Side-chain changes in a nanobody designed against MOB kinase activator 3B-like

An isoleucine projecting from a helix marked the binding site on the target, MOB kinase activator 3B-like from Bilateria. The CDR1, CDR2 and CDR3 loops of the starting nanobody converged on it. All structures and binding effects were computed rather than measured, and may be mistaken.

Target sequence: MWQMAAKVRGVPFPRNFLQICKKILCRLFRVFVHVYIHHFDRVIVMGAEAHVNTCYKHFYYFVTEMNLIDRKELEPLKEMTSRMCH

Starting nanobody: QVQLQESGGGLVQPGGSLRLSCAASGSISNILGMGWYRQTPGNQRELVATIISSGRTNYADSLKGRFTISRENAENTVYLQMNSLKPEDTAIYYCKYVLRDRDYPFDGYWGQGTQVTVSS

Backbone model:
Amino acid sequence: MWQMAAKVRGVPFPRNFLQICKKILCRLFRVFVHVYIHHFDRVIVMGAEAHVNTCYKHFYYFVTEMNLIDRKELEPLKEMTSRMCH
Amino acid sequence: QVQLQESGGGLVQPGGSLRLSCAASGSISNILGMGWYRQTPGNQRELVATIISSGRTNYADSLKGRFTISRENAENTVYLQMNSLKPEDTAIYYCKYVLRDRDYPFDGYWGQGTQVTVSS
Repeated sequence: MWQMAAKVRGVPFPRNFLQICKKILCRLFRVFVHVYIHHFDRVIVMGAEAHVNTCYKHFYYFVTEMNLIDRKELEPLKEMTSRMCH
Repeated sequence: QVQLQESGGGLVQPGGSLRLSCAASGSISNILGMGWYRQTPGNQRELVATIISSGRTNYADSLKGRFTISRENAENTVYLQMNSLKPEDTAIYYCKYVLRDRDYPFDGYWGQGTQVTVSS
């Protein structure tokens, strides 16, 4: 996918583009971790737990299918991920 | 294994009141939140009210202050006091518990539902 996007523009992506994308997605994952561990009571009182879970599932499938995150970075939510996505 | 059982539903005249309760069975600890939802035929479940362990509550705007959610911590029971009932409140009412697991919070557990019918 990334190589095809660069080919369409006729200009190669910067060498660090993929690394920048991975950094951003790792930080987004850490936002999910923070919300689940420290703020999930607010999510529940709003009745939004199913929506947040769906957002996390879509994030998880995207980053794993596209190989955009090191699997060890996913460890803090490994058990939750297994129950949601398995 | 957590199983939820709603009770207190039934037939009531407009303007009447009902008190729903939901009791949890099995080994239950670390309840993060509890809530009530309702569903009419052909529609999705809608939020009615939620309460979390701190006591903070949230209500659907459409209830106009007619419903009150409360909990009894000692018995892991959540209540919904419904006053000034209207025919449009007719629905199946479901309770939902969300348990805090140390490592993985999730959607939680649903009850089987209790029918509330408001009819003249």

Residues were numbered sequentially along each chain, not by an antibody scheme. The isoleucine, target Ile44, met binder Leu32, Ile52 and Val98. CDR2 also hydrogen-bonded to the backbone of target Val45, while CDR3 reached target Glu49, Asn53, the aromatic pair Tyr36 and Phe40, and a helical stretch bearing Glu79, Met80 and Arg83. Each trial was built on and compared with the current lead, the best design up to that point.

Trial 1 made V98M in CDR3, where valine rested against target Ile44. Predicted affinity after the mutation was reduced, and the starting design was kept. The variant could not be placed reliably on the target. The longer methionine may have fitted poorly in a space suited to a compact side chain.

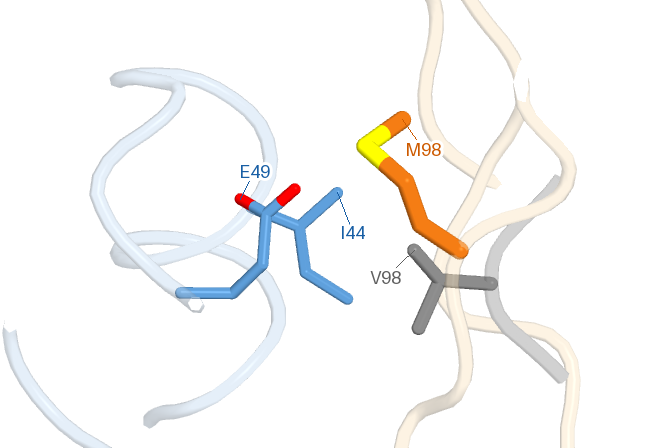
V98M laid onto the earlier pose, with the old side chain gray, the new one orange, and target Ile44 and Glu49 blue. The close-ups each come from a single predicted structure, whose polar contacts are dashed; the text goes by what most predictions agree on, which may be fewer bonds.

Trial 2 combined I52F+N58M in CDR2. Ile52 lay against target Asp41, Ile44 and Val45, and Asn58 touched target Val45 and hydrogen-bonded to its backbone. Relative to the current lead, the pair made a poorer predicted binder and was dropped. No dependable pose emerged. Methionine cannot replace an amide hydrogen bond, and phenylalanine may have crowded the helix, but the effects were not separated.

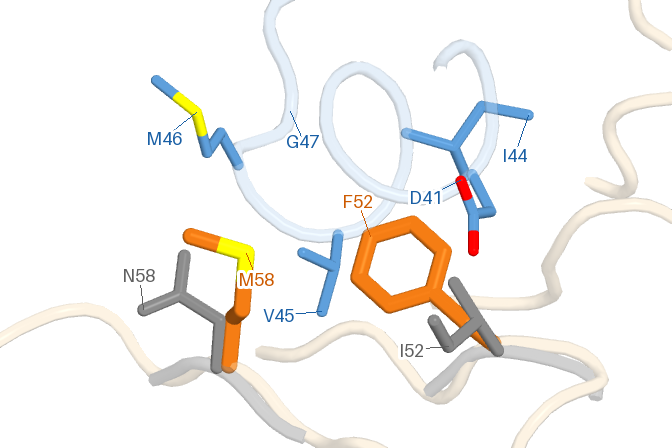
I52F+N58M laid onto the earlier pose, with target Asp41, Ile44, Val45, Met46 and Gly47.

Trial 3, I52L+T57L, changed the same isoleucine along with Thr57, which only grazed target Val45. Modelled binding was impaired, and the lead was unchanged. The variant's position was uncertain. Both trials altering Ile52 fared worse, consistent with a preference for its branched shape, although each carried a second mutation.

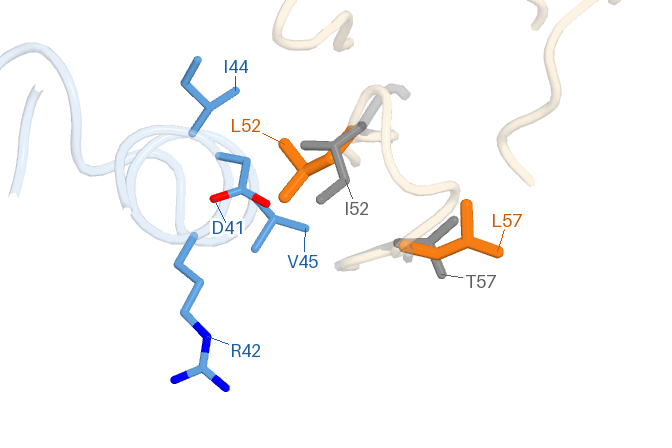
I52L+T57L laid onto the earlier pose, with target Asp41, Arg42, Ile44 and Val45.

Trial 4 introduced D103Y+P105L in CDR3. Asp103 had no lasting contact, and Pro105 sat on target Tyr36 and Phe40. Predicted affinity went up, and the variant became the current lead. Tyr103 packed against target Glu79, Met80 and Arg83, and Leu105 against the latter two. Binder Phe106 took over the aromatic pair, binder Arg100 hydrogen-bonded to the backbone of target Tyr36, and binder Tyr104 left target Met80. Removing the proline may have let the loop settle differently, but neither mutation was tested alone.

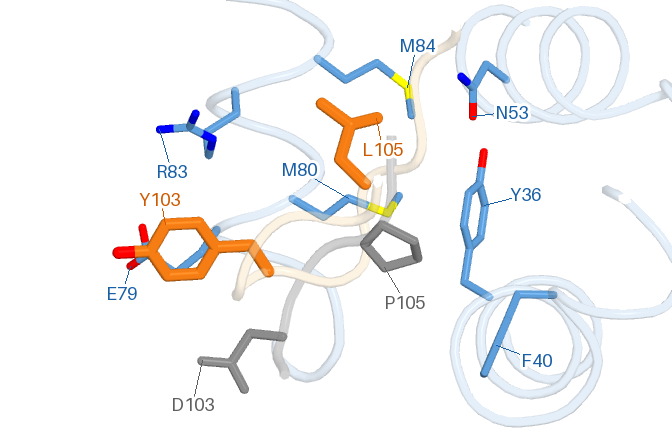
D103Y+P105L with target Tyr36, Phe40, Asn53, Glu79, Met80, Arg83 and Met84.

Trial 5 made T50A in CDR2, where threonine touched target Val45 and hydrogen-bonded to its backbone. Bearing alanine, the nanobody was predicted to bind far less strongly, so threonine stayed. The complex was poorly defined, but losing the hydroxyl probably removed an anchor on the target main chain.

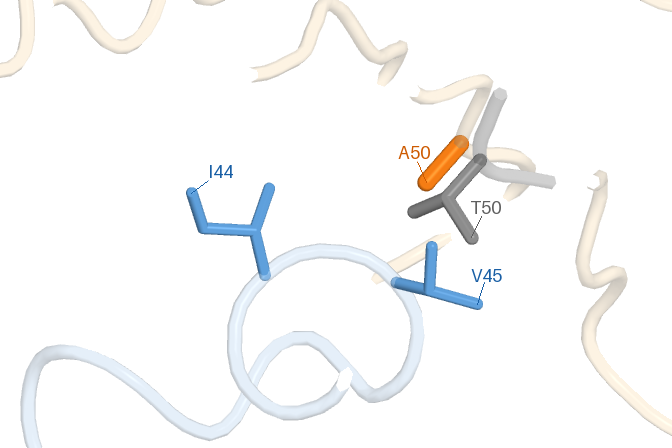
T50A with target Ile44 and Val45.

Trial 6 reversed a CDR2 charge with R56E. Arg56 leaned on target Val45, close to the similarly charged target Arg42. Computed affinity was essentially unchanged, and the mutation was not adopted. Glu56 formed a salt bridge with target Arg42, but binder Arg100 lost its hydrogen bond and binder Tyr104 lost contact with target Ile37. Those losses may have offset the new pair, or water may have weakened its contribution.

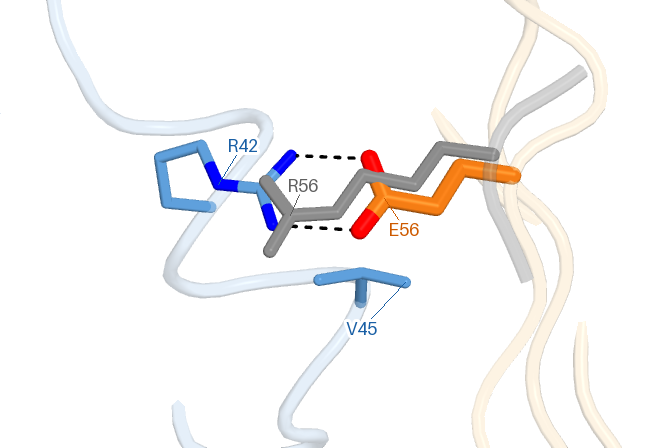
R56E with target Arg42 and Val45.

Trial 7 placed G33W in CDR1, where glycine lightly brushed target Ile44. Compared with the current lead, this gave a much poorer predicted binder, which was discarded. No reliable pose was found. With the backbone already so near the target, there was probably no room for an indole ring.

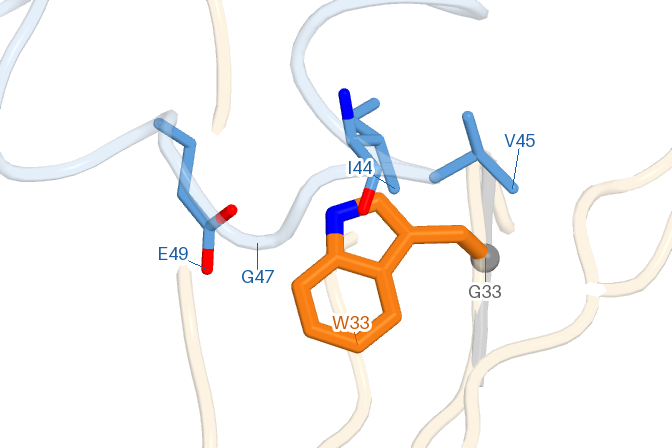
G33W laid onto the earlier pose, with target Ile44, Val45, Gly47 and Glu49.

Trial 8 paired V98I+Y104K in CDR3. In the current lead, Val98 contacted target Ile44 and Glu49, and Tyr104 contacted target Ile37. Binding was predicted to be impaired, and neither mutation was kept. The new contacts could not be established. Extra bulk at 98, or exchanging an aromatic ring for a charge beside a hydrophobic residue, could each have contributed.

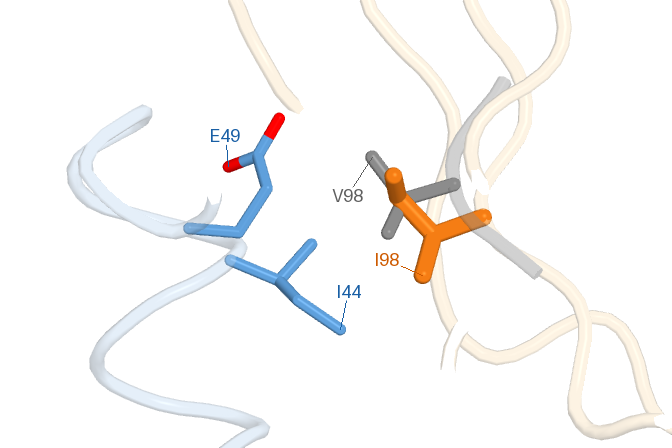
V98I with target Ile44 and Glu49.

Trial 9, R56V+R100S, replaced the CDR2 arginine near target Arg42 and Val45, and the CDR3 arginine that lay on target Phe40 and bonded to the Tyr36 backbone. Expected affinity went down, and both arginines stayed. The pose was unresolved. Serine was probably too short to keep the contacts at 100, though a cost at 56 could not be excluded.

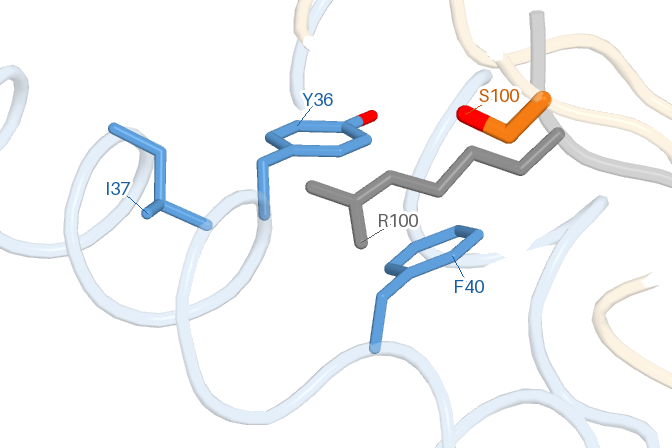
R100S with target Tyr36, Ile37 and Phe40.

Trial 10 changed only the arginine beside target Tyr36 and Phe40, with R100F. The nanobody was predicted to bind much less strongly, and the lead stood. No trustworthy placement was obtained. Phenylalanine can pack against aromatic rings but donates no side-chain hydrogen bond, suggesting that arginine's flexible reach and polar tip mattered.

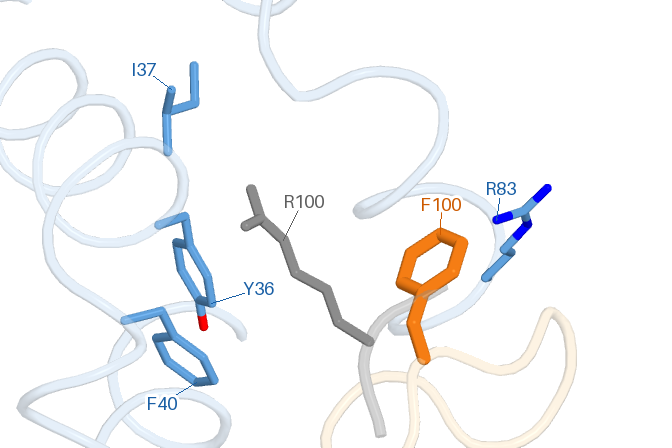
R100F with target Tyr36, Ile37, Phe40 and Arg83.

Trial 11 made G108Y at a CDR3 glycine with no persistent target contact. Predicted affinity was greatly improved, and the variant became the current lead. Tyr108 lay against target Glu49 and Ala50, and binder Phe106 extended its contacts to target Ile44, Val52 and Asn53. The ring probably covered unused surface, while replacing a flexible glycine may have steadied the loop and seated Phe106 more fully.

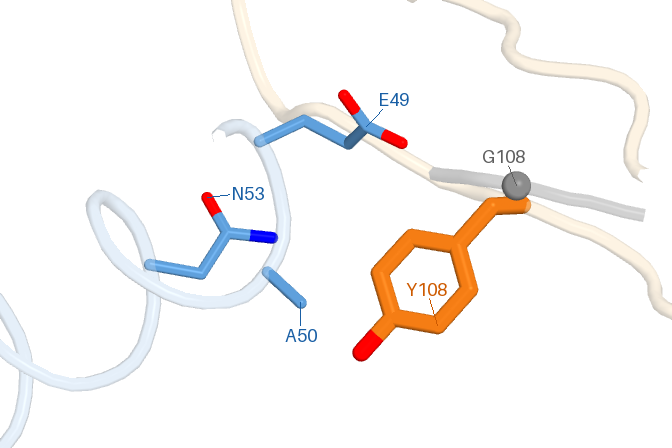
G108Y with target Glu49, Ala50 and Asn53.

Trial 12 combined V98N+D101F in CDR3. Val98 still met target Ile44 and Glu49, and Asp101 formed a salt bridge with target Arg83. Relative to the current lead, the result was a far poorer modelled binder and was set aside. Asn98 touched target Ile44 and hydrogen-bonded to Glu49, whereas Phe101 found no stable partner. Binder Arg102 and Leu105 gained contacts with target Glu79, but binder Ile52, Arg100 and Tyr103 lost their packing on target Ile44, Phe40 and Glu79, respectively. The gains apparently did not repay the lost packing and salt bridge, and either mutation could have been responsible.

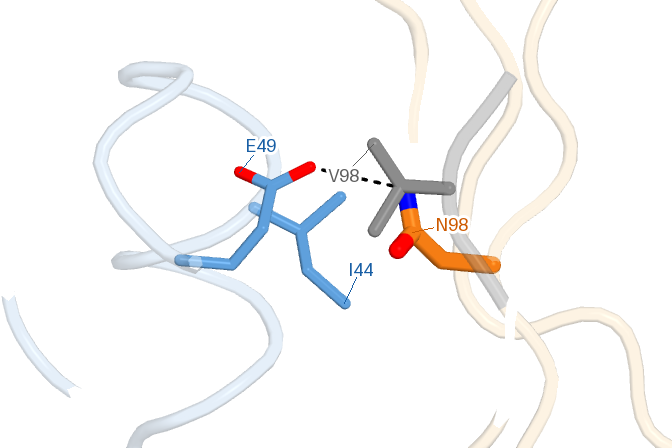
V98N with target Ile44 and Glu49.

Trial 13 tested V98R at the same valine between target Ile44 and Glu49. Computed binding was severely impaired, and valine was retained. The variant had no well-defined pose. Although arginine could in principle pair with the glutamate, it was probably too large and polar to sit beside the isoleucine.

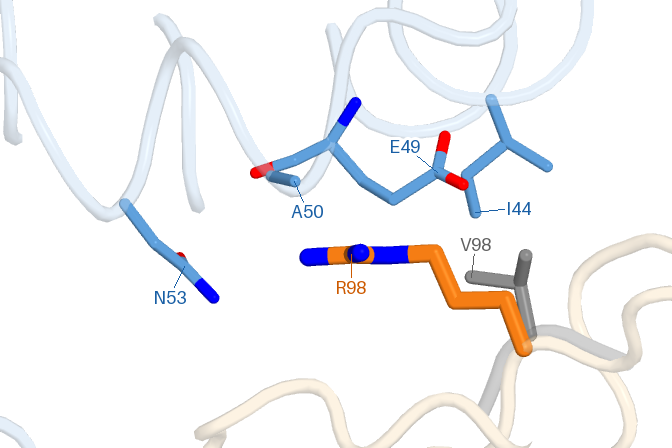
V98R laid onto the earlier pose, with target Ile44, Glu49, Ala50 and Asn53.

Trial 14 made Y103E in CDR3, where tyrosine spanned target Glu79, Met80 and Arg83. Predicted affinity went down sharply, and the lead was kept. Glu103 only skimmed target Met80 and made no salt bridge with Arg83. Binder Arg100 also left target Phe40, and binder Phe106 left target Val52. The ring's packing thus seemed to have been lost without compensation.

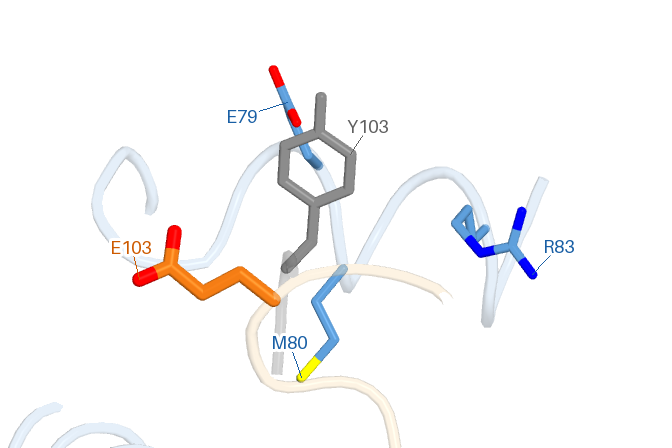
Y103E with target Glu79, Met80 and Arg83.

Trial 15 introduced K96N at the base of CDR3, where lysine formed a salt bridge with target Glu49. Bearing asparagine, the nanobody was expected to bind far less strongly, so lysine stayed. Asn96 made no sustained contact, and the interface shifted. Binder Leu32 left target Phe40 and Ile44, and binder Thr50 lost its hydrogen bond, although contacts appeared elsewhere, including binder Phe106 on target Met80. The lysine's salt bridge probably helped to hold the nanobody in register.

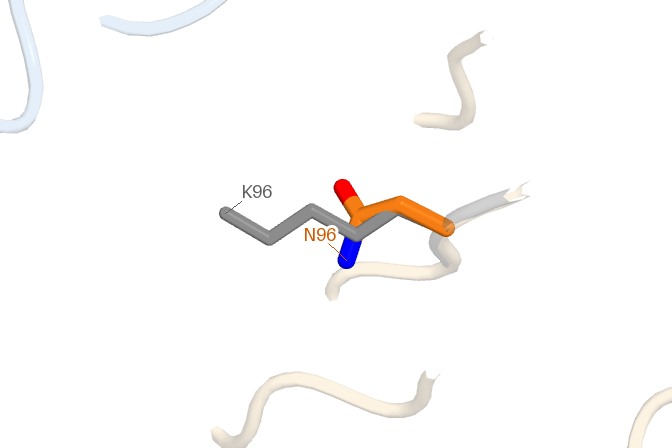
K96N with the old binder laid onto the new pose and no target residue near enough to be drawn.

Trial 16 returned to the CDR1 glycine bordering target Ile44 with G33F. Modelled affinity was greatly reduced, and glycine remained. As with tryptophan, no credible pose emerged, again suggesting too little space for a ring.

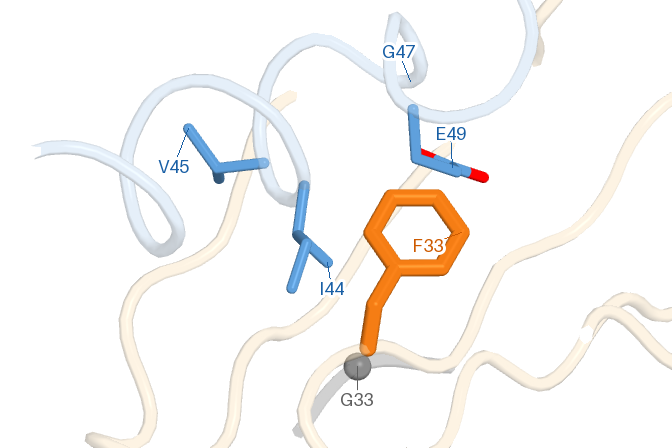
G33F laid onto the earlier pose, with target Ile44, Val45, Gly47 and Glu49.

Trial 17, Y103D, exchanged the tyrosine on target Glu79, Met80 and Arg83 for the original aspartate. Relative to the current lead, this made a better predicted binder, which became the new lead. Asp103 kept contact with target Glu79 and Met80 and formed a salt bridge with Arg83. Binder Asp107 also paired with that arginine as binder Asp101 released it. Binder Lys96 added packing against target Glu49, while binder Arg100 lost a hydrogen bond to the backbone of target Ile37. Since glutamate had fared so poorly, charge alone was no explanation. The shorter aspartate probably positioned its carboxylate better in the remodelled loop.

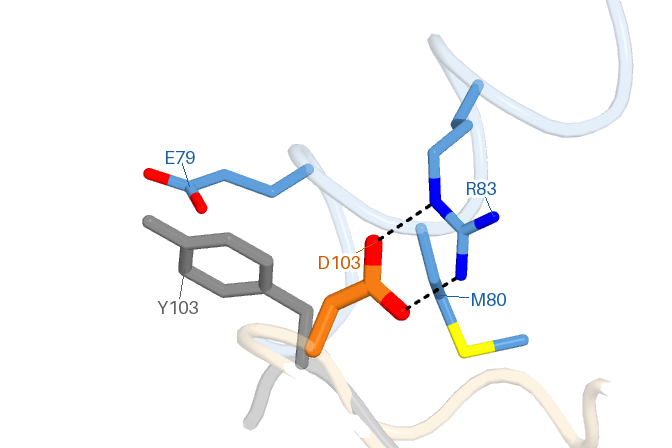
Y103D with target Glu79, Met80 and Arg83.

Trial 18 made D107Y at the CDR3 aspartate now paired with target Arg83. Predicted binding was heavily impaired, and the lead was unchanged. The variant's placement was unreliable. Loss of the salt bridge was a likely cause, possibly compounded by the ring's bulk.

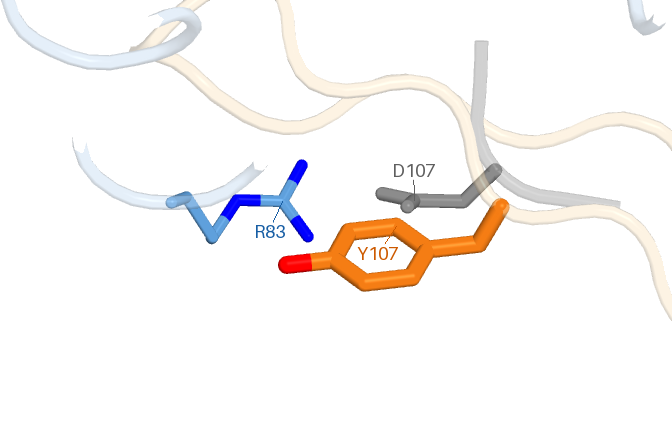
D107Y laid onto the earlier pose, with target Arg83.

Trial 19 tested F106R in CDR3. Phe106 nestled among target Tyr36, Phe40, Val43, Ile44, Glu49, Val52 and Asn53, and its backbone hydrogen-bonded to that asparagine. Computed affinity went down steeply, and phenylalanine was kept. No convincing pose was obtained. This largely nonpolar pocket probably could not accommodate a buried charge.

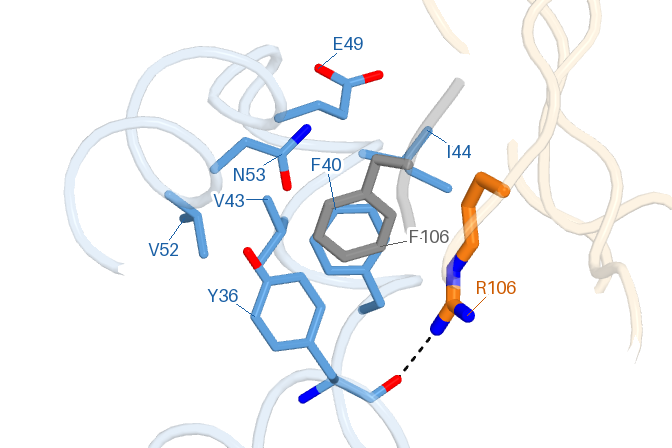
F106R with target Tyr36, Phe40, Val43, Ile44, Glu49, Val52 and Asn53.

The best design overall came from trial 17. With position 103 back to aspartate, it differed from the start only by P105L+G108Y. It was predicted to bind far better than the starting nanobody, and its interface was modelled with confidence.

Final nanobody: QVQLQESGGGLVQPGGSLRLSCAASGSISNILGMGWYRQTPGNQRELVATIISSGRTNYADSLKGRFTISRENAENTVYLQMNSLKPEDTAIYYCKYVLRDRDYLFDYYWGQGTQVTVSS

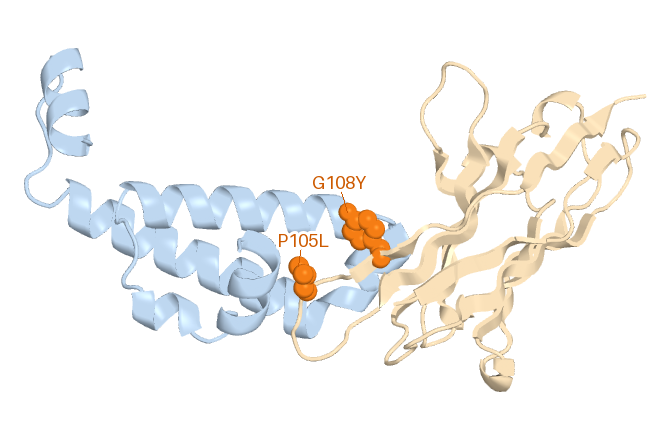
The final complex, with the target pale blue, the binder pale orange and side chains that differ from the start as orange spheres.

The predictions favored a hydrophobic center bordered by well-placed polar contacts. In CDR3, this meant an aromatic ring at 106 in the pocket around target Phe40 and Ile44, leucine at 105 against target Met80, Arg83 and Met84, and tyrosines at 104 and 108 over target Tyr36 and Ile37 and over Ala50, respectively. Around target Ile44, the favored design kept aliphatic residues at binder positions 32, 52 and 98 and glycine at 33. Its polar anchors were Thr50 and Asn58 on the backbone of target Val45, Arg100 on the backbone of target Tyr36, Lys96 opposite target Glu49, and short acidic side chains at 103 and 107 opposite target Arg83.

The predictions disfavored rings at binder positions 33, 100 and 107, arginine at 106, glutamate at 103, and removal of the hydroxyl at 50 or the charge at 96. Every variant with a larger or more polar residue at 98 fared worse, and a salt bridge from position 56 to target Arg42 brought no net predicted gain.